# Side-chain mutations in a minibinder against flagellar protein FliT

A tryptophan on a β-strand marks the binding site on the flagellar protein FliT from Planococcus, with further strands and helices around it. A 93-residue minibinder is varied against this site, and each trial is made from and compared with the running best. All structures and effects on binding are computed, not measured.

Target sequence: MNDGMIAYLLKSEVAKLGEEQRQLYRFIIELEDALAEQADTVEEFRRLLVLHSPFEQAAYCFNRSLKEIATMMQQIEAELGDKIEARRERAKWLDYTDRFAGEAGQEDKQLFLFISE

Starting binder sequence: SPLEKLQKLIAKLKDEDADKLDDETIKAIVDYFKAVESDNPVQGLPLITDEGDFVVIFKGFKGKAKNFDSAMDTIKENDPDNFDEIEKLAKKN

This is the structural model for those sequences.
């Protein structure tokens, strides 16, 4: 099961893409996710991908060649992956419980700070 | 207000200073959560620094948050409005 931090970072970086890149990424991913939801097995999922051809649908909808769509998606996914990994490495989870518990009335409480660039 | 004071202190937080919050900032955090007076197992206060970093301050009962994911799961289950507040700010550029 994926880390919720990774899910948060992905959502954040997708929002920062240029308009066409964001629309293309969401179009393909949402279609792939819908097909994955229909599939009971990996083999069925692969069959649905061939049948529905999300990249071909994107080529039509965005008025671009299939090769252009594939190149754009490869670049988008590489950029997202690089940015997510960099942010995950810089993200901090800091425990301030001892400092917080020393204040009156907070002895059974925890305090954490999460920081993400 | 307690929130405004805390926002100003966190706004000036830098990456290299994050490990060493000063006493004034700790007290501002304490004052904020005392004023909120919540019994929820975990609460989160989302903030943005001057450098644009996303920060969440989590306060909770012992054992109710081990990392960012567990804290957010607990908040979603017990305080959906707080969960939505945190996610809304996280989506901000």

In the starting model, the binder's second strand pairs with the target strand that runs from Lys109 to Ser116. Binder helix 2 lies against target Tyr96, Arg99 and Phe100, while binder helices 3 and 4 meet the target's N-terminal helix.

## 1. Gly63 to Tyr and Phe68 to Asp

Mutating Gly63 to Tyr and Phe68 to Asp gives a large predicted loss, and the starting design remains the running best. Gly63, in a binder loop, makes a backbone hydrogen bond to target Gln110, and Phe68 in helix 3 rests against target Trp93 and Phe114. The variant cannot be placed reliably on the target. Bulk in the loop and a charge in an aromatic patch are both plausible causes, which this trial does not separate.

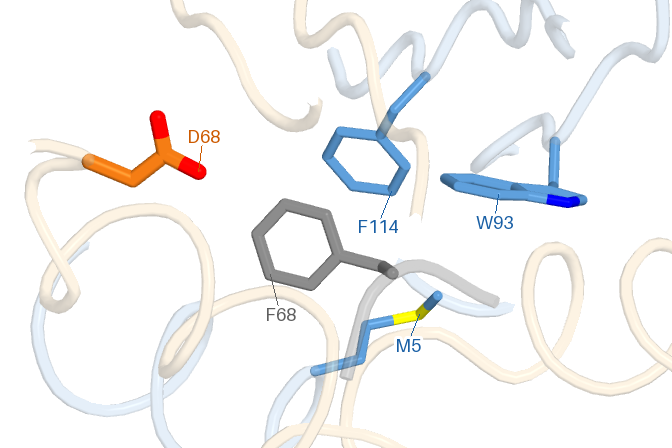
Phe68 to Asp, overlaid on the earlier pose near target Met5, Trp93 and Phe114, with the old side chain gray, the new one orange and target residues blue. Here and below, any dashes link polar atoms that lie close in one sampled model; only those that persist from model to model count as bonds in the text.

## 2. Lys64 to Ile

Lys64 to Ile ranks far lower and is dropped. This loop lysine only grazes target Gln110, yet its replacement leaves the binding geometry uncertain. The contacts do not explain the loss, although a β-branched, hydrophobic residue may suit the loop's shape poorly.

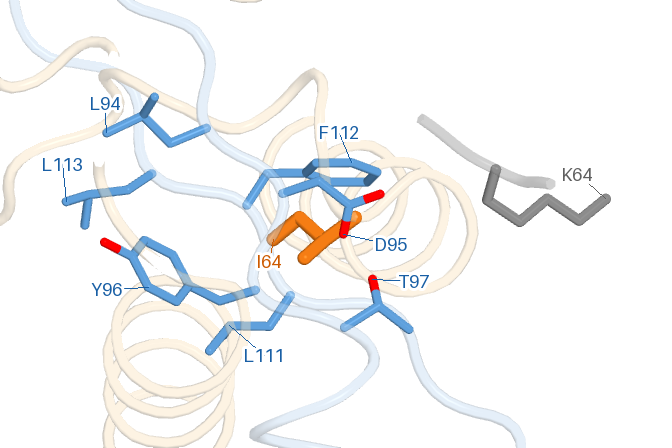
Lys64 to Ile, overlaid on the earlier pose, with target Leu94 through Thr97 and Leu111 through Leu113.

## 3. Gly63 to Tyr

On its own, Gly63 to Tyr is expected to hurt greatly, so glycine stays. No dependable model of the complex emerges, leaving the fate of the hydrogen bond to target Gln110 unknown. Glycine adopts backbone angles that other residues resist, and the loop may need them. Because this mutation suffices for a large loss, trial 1 says little about Asp68.

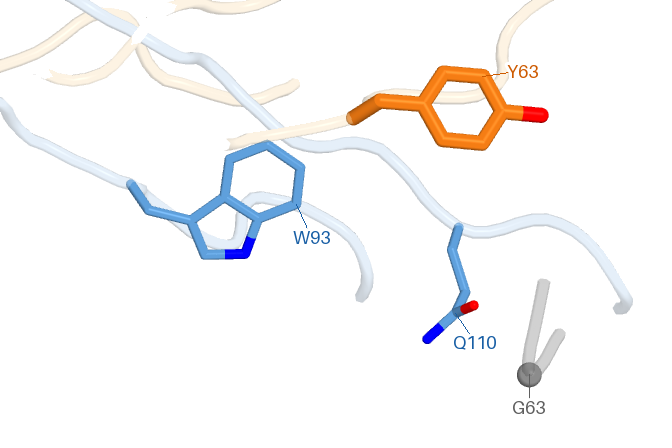
Gly63 to Tyr, overlaid on the earlier pose beside target Trp93 and Gln110.

## 4. Val56 to Lys and Gly60 to Gln

With Val56 to Lys and Gly60 to Gln, the design ranks far worse, and neither mutation is kept. Both sit in the binder's pairing strand, where Val56 shares a backbone hydrogen bond with target Phe114 and packs against it, and Gly60 pairs with target Gln110. The variant's placement is unresolved. A charge beside the aromatic ring or crowding at position 60 could disturb the pairing.

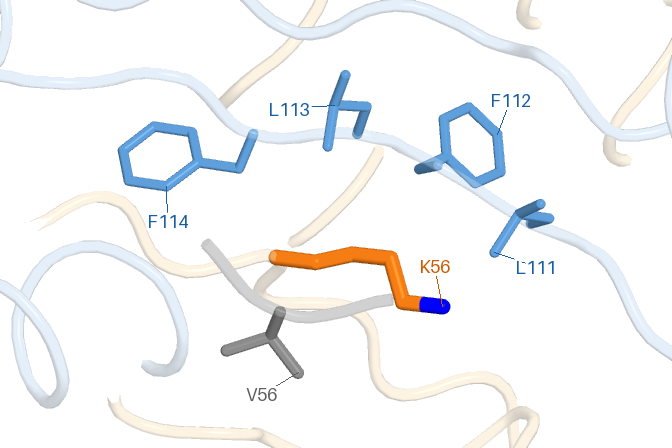
Val56 to Lys with target Leu111, Phe112, Leu113 and Phe114.

## 5. Phe54 to Gln

Phe54 to Gln yields a predicted gain and becomes the running best. The phenylalanine, in the pairing strand, lies against target Tyr8 and Phe114. Glutamine gives up the Phe114 contact but keeps the Tyr8 contact and the backbone pairing with target Ser116, and it adds hydrogen bonds to target Tyr8, Ser12 and Arg87. These polar groups appear better served by an amide than by a phenyl ring. Nearby, binder Phe68 now reaches target Tyr8, and binder Glu87 meets target Lys11.

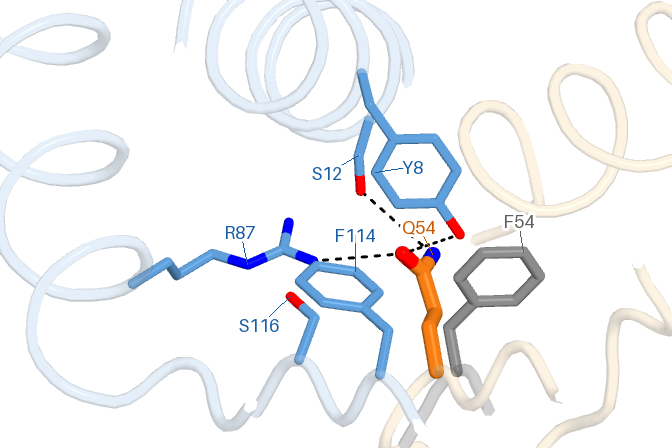
Phe54 to Gln among target Tyr8, Ser12, Arg87, Phe114 and Ser116.

## 6. Asn67 to Met and Ile86 to Phe

For Asn67 to Met with Ile86 to Phe, the predicted effect is strongly negative, and the running best stands. Loop position 67 loses its faint contact with target Trp93, while position 86 in helix 4 only brushes target Tyr8 with either side chain. Elsewhere, binder Val56 stops packing against target Phe114, and binder Gly63 loses its hydrogen bond to target Gln110. This suggests an indirect disturbance, which cannot be assigned to either mutation.

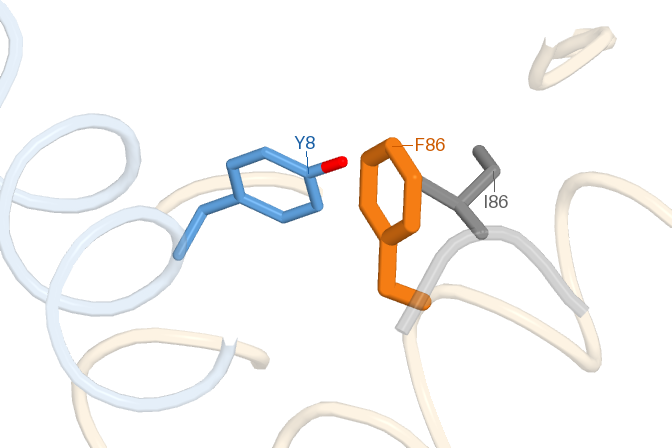
Ile86 to Phe beside target Tyr8.

## 7. Ile29 to Tyr

Ile29 to Tyr brings a large predicted loss and is set aside. Ile29 projects from binder helix 2 onto target Leu111, and with tyrosine there the complex has no trustworthy arrangement. The likely reading is that a space suited to an aliphatic side chain cannot take a longer ring with a polar tip.

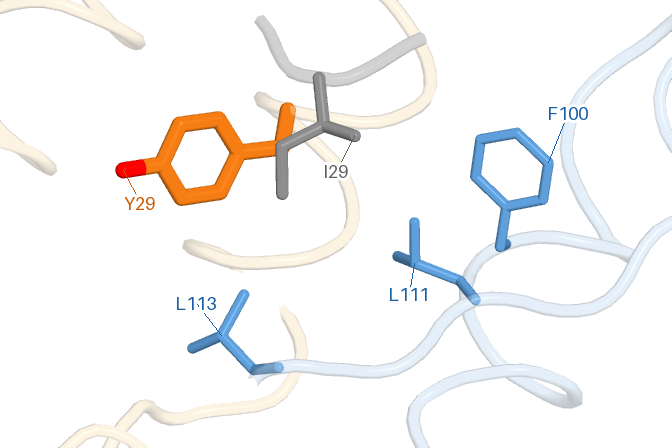
Ile29 to Tyr, overlaid on the earlier pose near target Phe100, Leu111 and Leu113.

## 8. Gly60 to Ala

Gly60 to Ala leaves the ranking about level, so glycine is retained. Alanine preserves the backbone pairing with target Gln110, although binder Ile57 and Lys62 lose some packing against the target. A methyl group seems to fit, which leaves open whether the longer glutamine of trial 4 does.

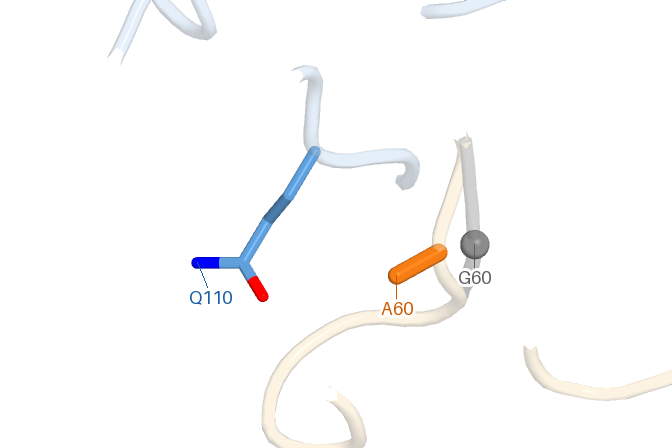
Gly60 to Ala opposite target Gln110.

## 9. Asp15 to Phe

Asp15 to Phe ranks higher and is carried forward. The loop aspartate forms a salt bridge with target Lys92 but also sits near the like charge of target Glu117. Phenylalanine keeps the backbone hydrogen bond to Lys92 and spreads across target Arg90, Lys92, Ile115, Ser116 and Glu117. Relief of repulsion and added packing probably outweigh the lost salt bridge, since long charged side chains also offer hydrocarbon surface.

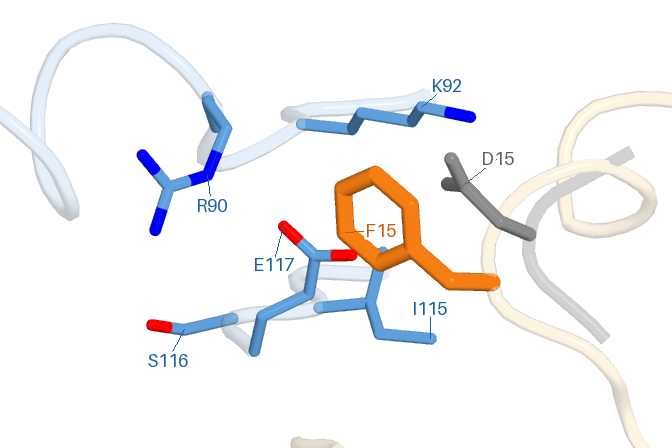
Asp15 to Phe with target Arg90, Lys92, Ile115, Ser116 and Glu117.

## 10. Lys91 to Ser and Asn93 to Leu

Lys91 to Ser and Asn93 to Leu together produce no clear predicted change and are not adopted. Both lie at the binder's C-terminal end. Before and after, position 91 only skims target Lys11 and Ala15, and position 93 does the same with target Ala15 and Lys16. Neither new side chain engages the target firmly, which fits the level result.

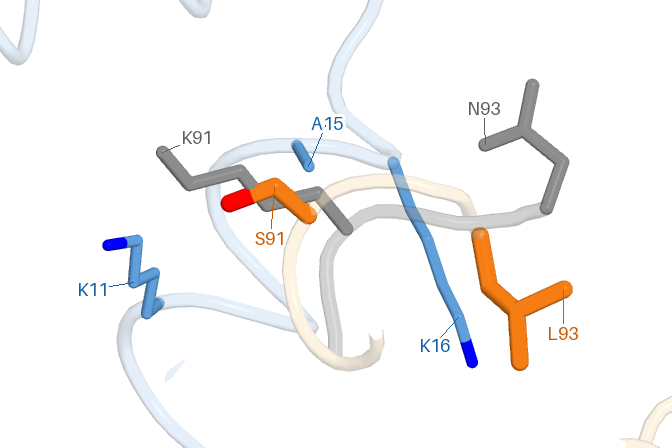
Lys91 to Ser and Asn93 to Leu near target Lys11, Ala15 and Lys16.

## 11. Glu87 to Met and Lys91 to Glu

Combining Glu87 to Met with Lys91 to Glu is expected to help, and both join the running best. In binder helix 4, position 87 gives up its salt bridge with target Lys11, and the methionine lies along target Tyr8 and Lys11. Glu91, unlike the loosely placed lysine, packs against target Lys11 and Ala15 and forms salt bridges with target Lys11 and Arg26.

In effect, the acidic group moves one helical turn to a spot that reaches both basic residues. Trial 10 hints that merely removing binder Lys91 is insufficient, but neither mutation is tested alone.

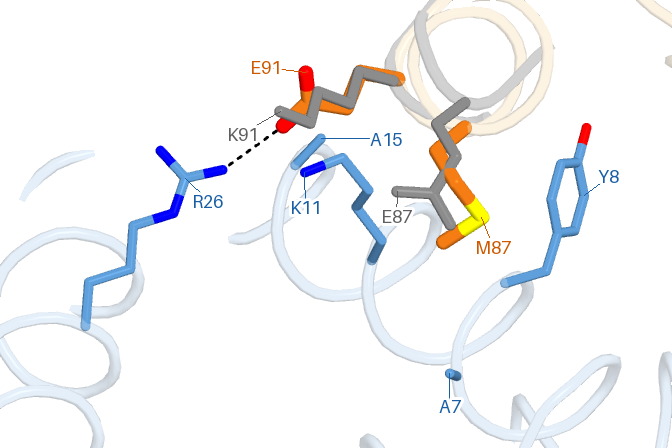
Glu87 to Met and Lys91 to Glu with target Ala7, Tyr8, Lys11, Ala15 and Arg26.

## 12. Phe15 to Gln and Ala65 to Tyr

The variant with Phe15 to Gln and Ala65 to Tyr ranks about the same, and the running best is unchanged. Gln15 covers less of the target than phenylalanine, but still touches target Lys92 and Ile115 and adds a hydrogen bond to the backbone of target Arg90. Loop residue Tyr65 extends alanine's contact with target Phe112 to target Trp93 and Gln110. The mutations may offset each other, or position 15 may simply need an uncharged side chain large enough to pack.

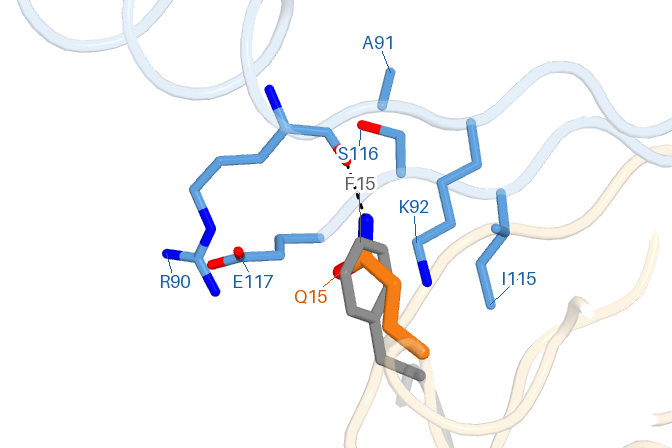
Phe15 to Gln with target Arg90 through Lys92 and Ile115 through Glu117.

## 13. Asp19 to Ile and Asp53 to Asn

Asp19 to Ile with Asp53 to Asn is predicted to be roughly neutral, and both aspartates stay. In its loop, Asp19 touches target Leu94 and makes a backbone hydrogen bond to target Tyr96, whereas Ile19 contacts target Lys92 instead. Binder Lys20 and Leu21 also lose their backbone bonds to Tyr96. Strand position 53 meets target Ile115 and Glu117 either way. The contacts do not show why the lost bonds cost so little.

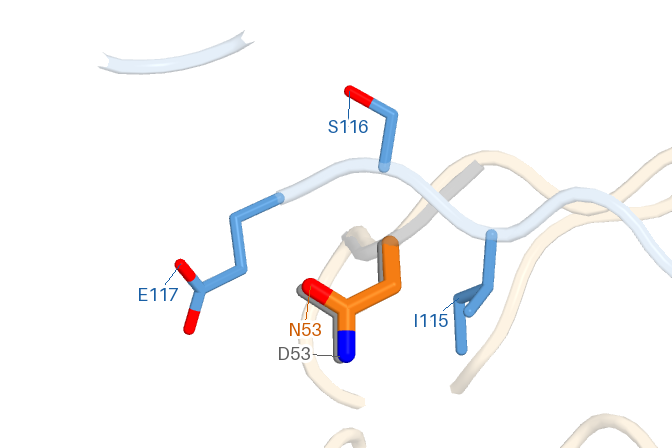
Asp53 to Asn beside target Ile115, Ser116 and Glu117.

## 14. Asp19 to Ser

Asp19 to Ser makes little difference to the ranking and is not kept. Serine reproduces both the contact with target Leu94 and the backbone hydrogen bond to target Tyr96. Neither requires a carboxylate, so the charge appears dispensable, in agreement with trial 13.

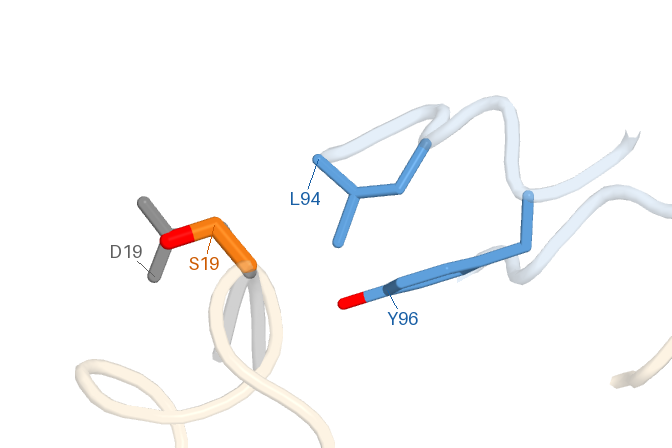
Asp19 to Ser beside target Leu94 and Tyr96.

## 15. Phe58 to Ile and Asn67 to Asp

After Phe58 to Ile and Asn67 to Asp, predicted binding is essentially unchanged, and the running best holds. Like phenylalanine, isoleucine at strand position 58 leans on target Trp93 and pairs with the backbone of target Phe112. Binder position 67 remains at the fringe of that tryptophan. Hydrophobic character may therefore matter more than aromaticity at position 58.

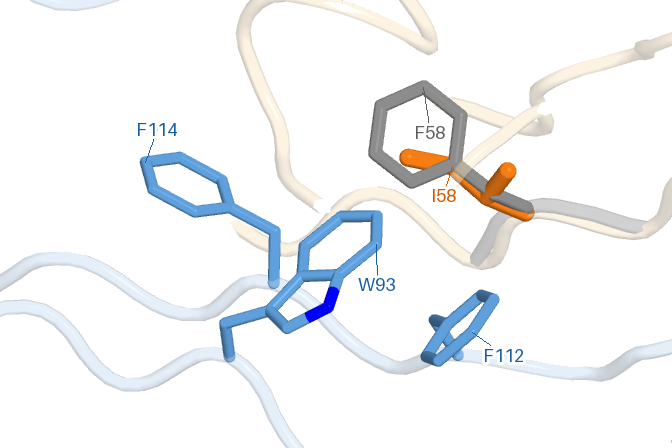
Phe58 to Ile with target Trp93, Phe112 and Phe114.

## 16. Ala90 to Thr

Ala90 to Thr ranks on a par with the running best, which keeps alanine. From helix 4, both residues contact target Tyr8, Lys11 and Ser12, and threonine adds a hydrogen bond to the Tyr8 backbone. Binder Val56 and Ile86 gain contact with that tyrosine while binder Gln54 loses its hold on it, so the changes may cancel.

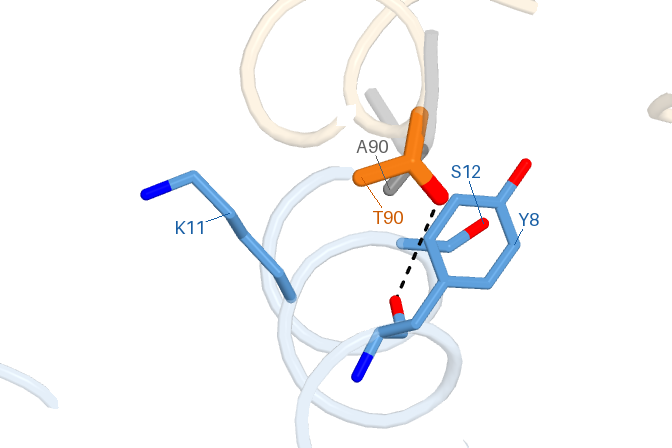
Ala90 to Thr against target Tyr8, Lys11 and Ser12.

## 17. Lys59 to Trp and Leu89 to Ser

Lys59 to Trp with Leu89 to Ser has a positive predicted effect, and the pair enters the running best. From the pairing strand, Lys59 packs only against target Phe100, whereas tryptophan also covers target Gln106, Lys109 and Leu111. Binder Phe33 and Ile57 lose contact with Leu111, and binder Lys62 gains a hydrogen bond to the backbone of target Glu107. Position 89 in helix 4 hardly reaches target Tyr8 in either form. The broad indole ring is a plausible source of the gain, but no variant isolates it.

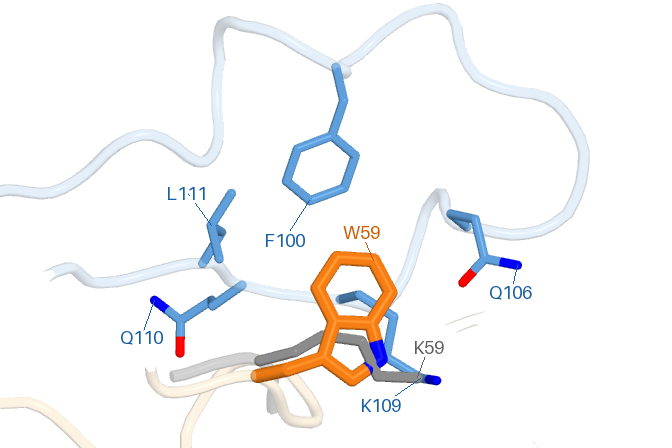
Lys59 to Trp among target Phe100, Gln106, Lys109, Gln110 and Leu111.

## 18. Asn67 to Tyr and Asp69 to Leu

Asn67 to Tyr and Asp69 to Leu together rank far lower and are discarded. Asp69, in binder helix 3, hydrogen-bonds to the backbone of target Gly4 and Met5, where a carboxylate suits the free amide groups at the start of a helix. Leucine merely touches Gly4, and binder Tyr67 has no stable target contact. The binder shifts, and its Gln54 and Lys66 lose their hydrogen bonds to target Ser12 and Trp93, respectively. Loss of the helix cap may be responsible, though Tyr67 could contribute.

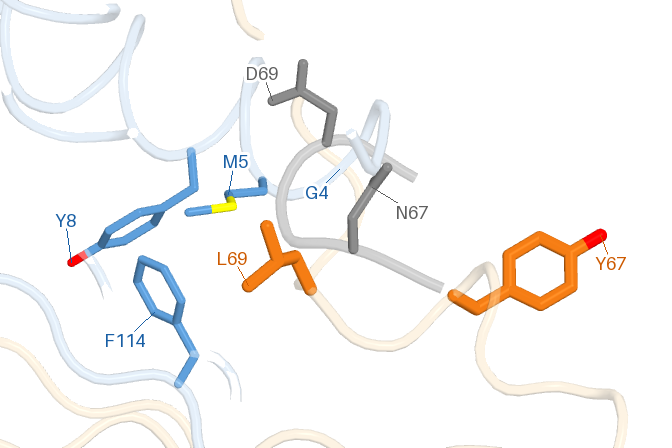
Asp69 to Leu and Asn67 to Tyr, with the old binder overlaid on the new pose, near target Gly4, Met5, Tyr8 and Phe114.

## Overall best design

The design from trial 17 is the overall best and ranks far higher than the start. It carries Asp15 to Phe, Phe54 to Gln, Lys59 to Trp, Glu87 to Met, Leu89 to Ser and Lys91 to Glu, and its interface is predicted with confidence.

Final binder sequence: SPLEKLQKLIAKLKFEDADKLDDETIKAIVDYFKAVESDNPVQGLPLITDEGDQVVIFWGFKGKAKNFDSAMDTIKENDPDNFDEIMKSAEKN

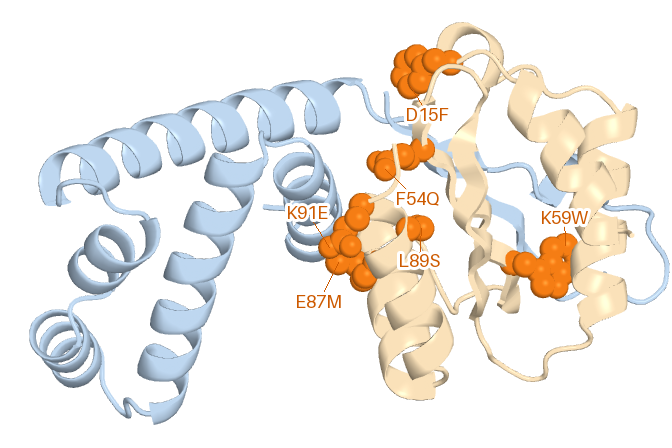
The final complex, with the target pale blue, the binder pale orange and side chains that differ from the start as orange spheres.

## What FliT wants from a binder

The predictions favor a binder strand paired with the target backbone from Gln110 to Ser116 and flanked by hydrophobic side chains. Binder Val56, Phe58 and Phe68 cover target Trp93 and Phe114, with isoleucine tolerated at 58, and binder Ile29 meets target Leu111. The best design also lays Trp59 across target Phe100 and Leu111, a mutation tested only alongside Ser89.

Around this core, the favored side chains match the local chemistry. Binder position 54 prefers an amide facing target Ser12 and Arg87, and position 15 an uncharged residue that packs near target Lys92 and Ile115. Binder Met87 and Glu91 jointly suit target Tyr8, Lys11 and Arg26, while binder Asp69 caps the target's first helix. Binder positions 19, 53 and 90 accept the substitutions tried without clear benefit.

The predictions argue against tyrosine at binder position 29 or 63 and isoleucine at 64, even though the last of these scarcely meets the target. With less certainty, because each comes from a paired mutation, they also disfavor a charge at 56, a long side chain at 60, an aromatic ring at 86, a large hydrophobic residue at 67 and a nonpolar replacement for Asp69.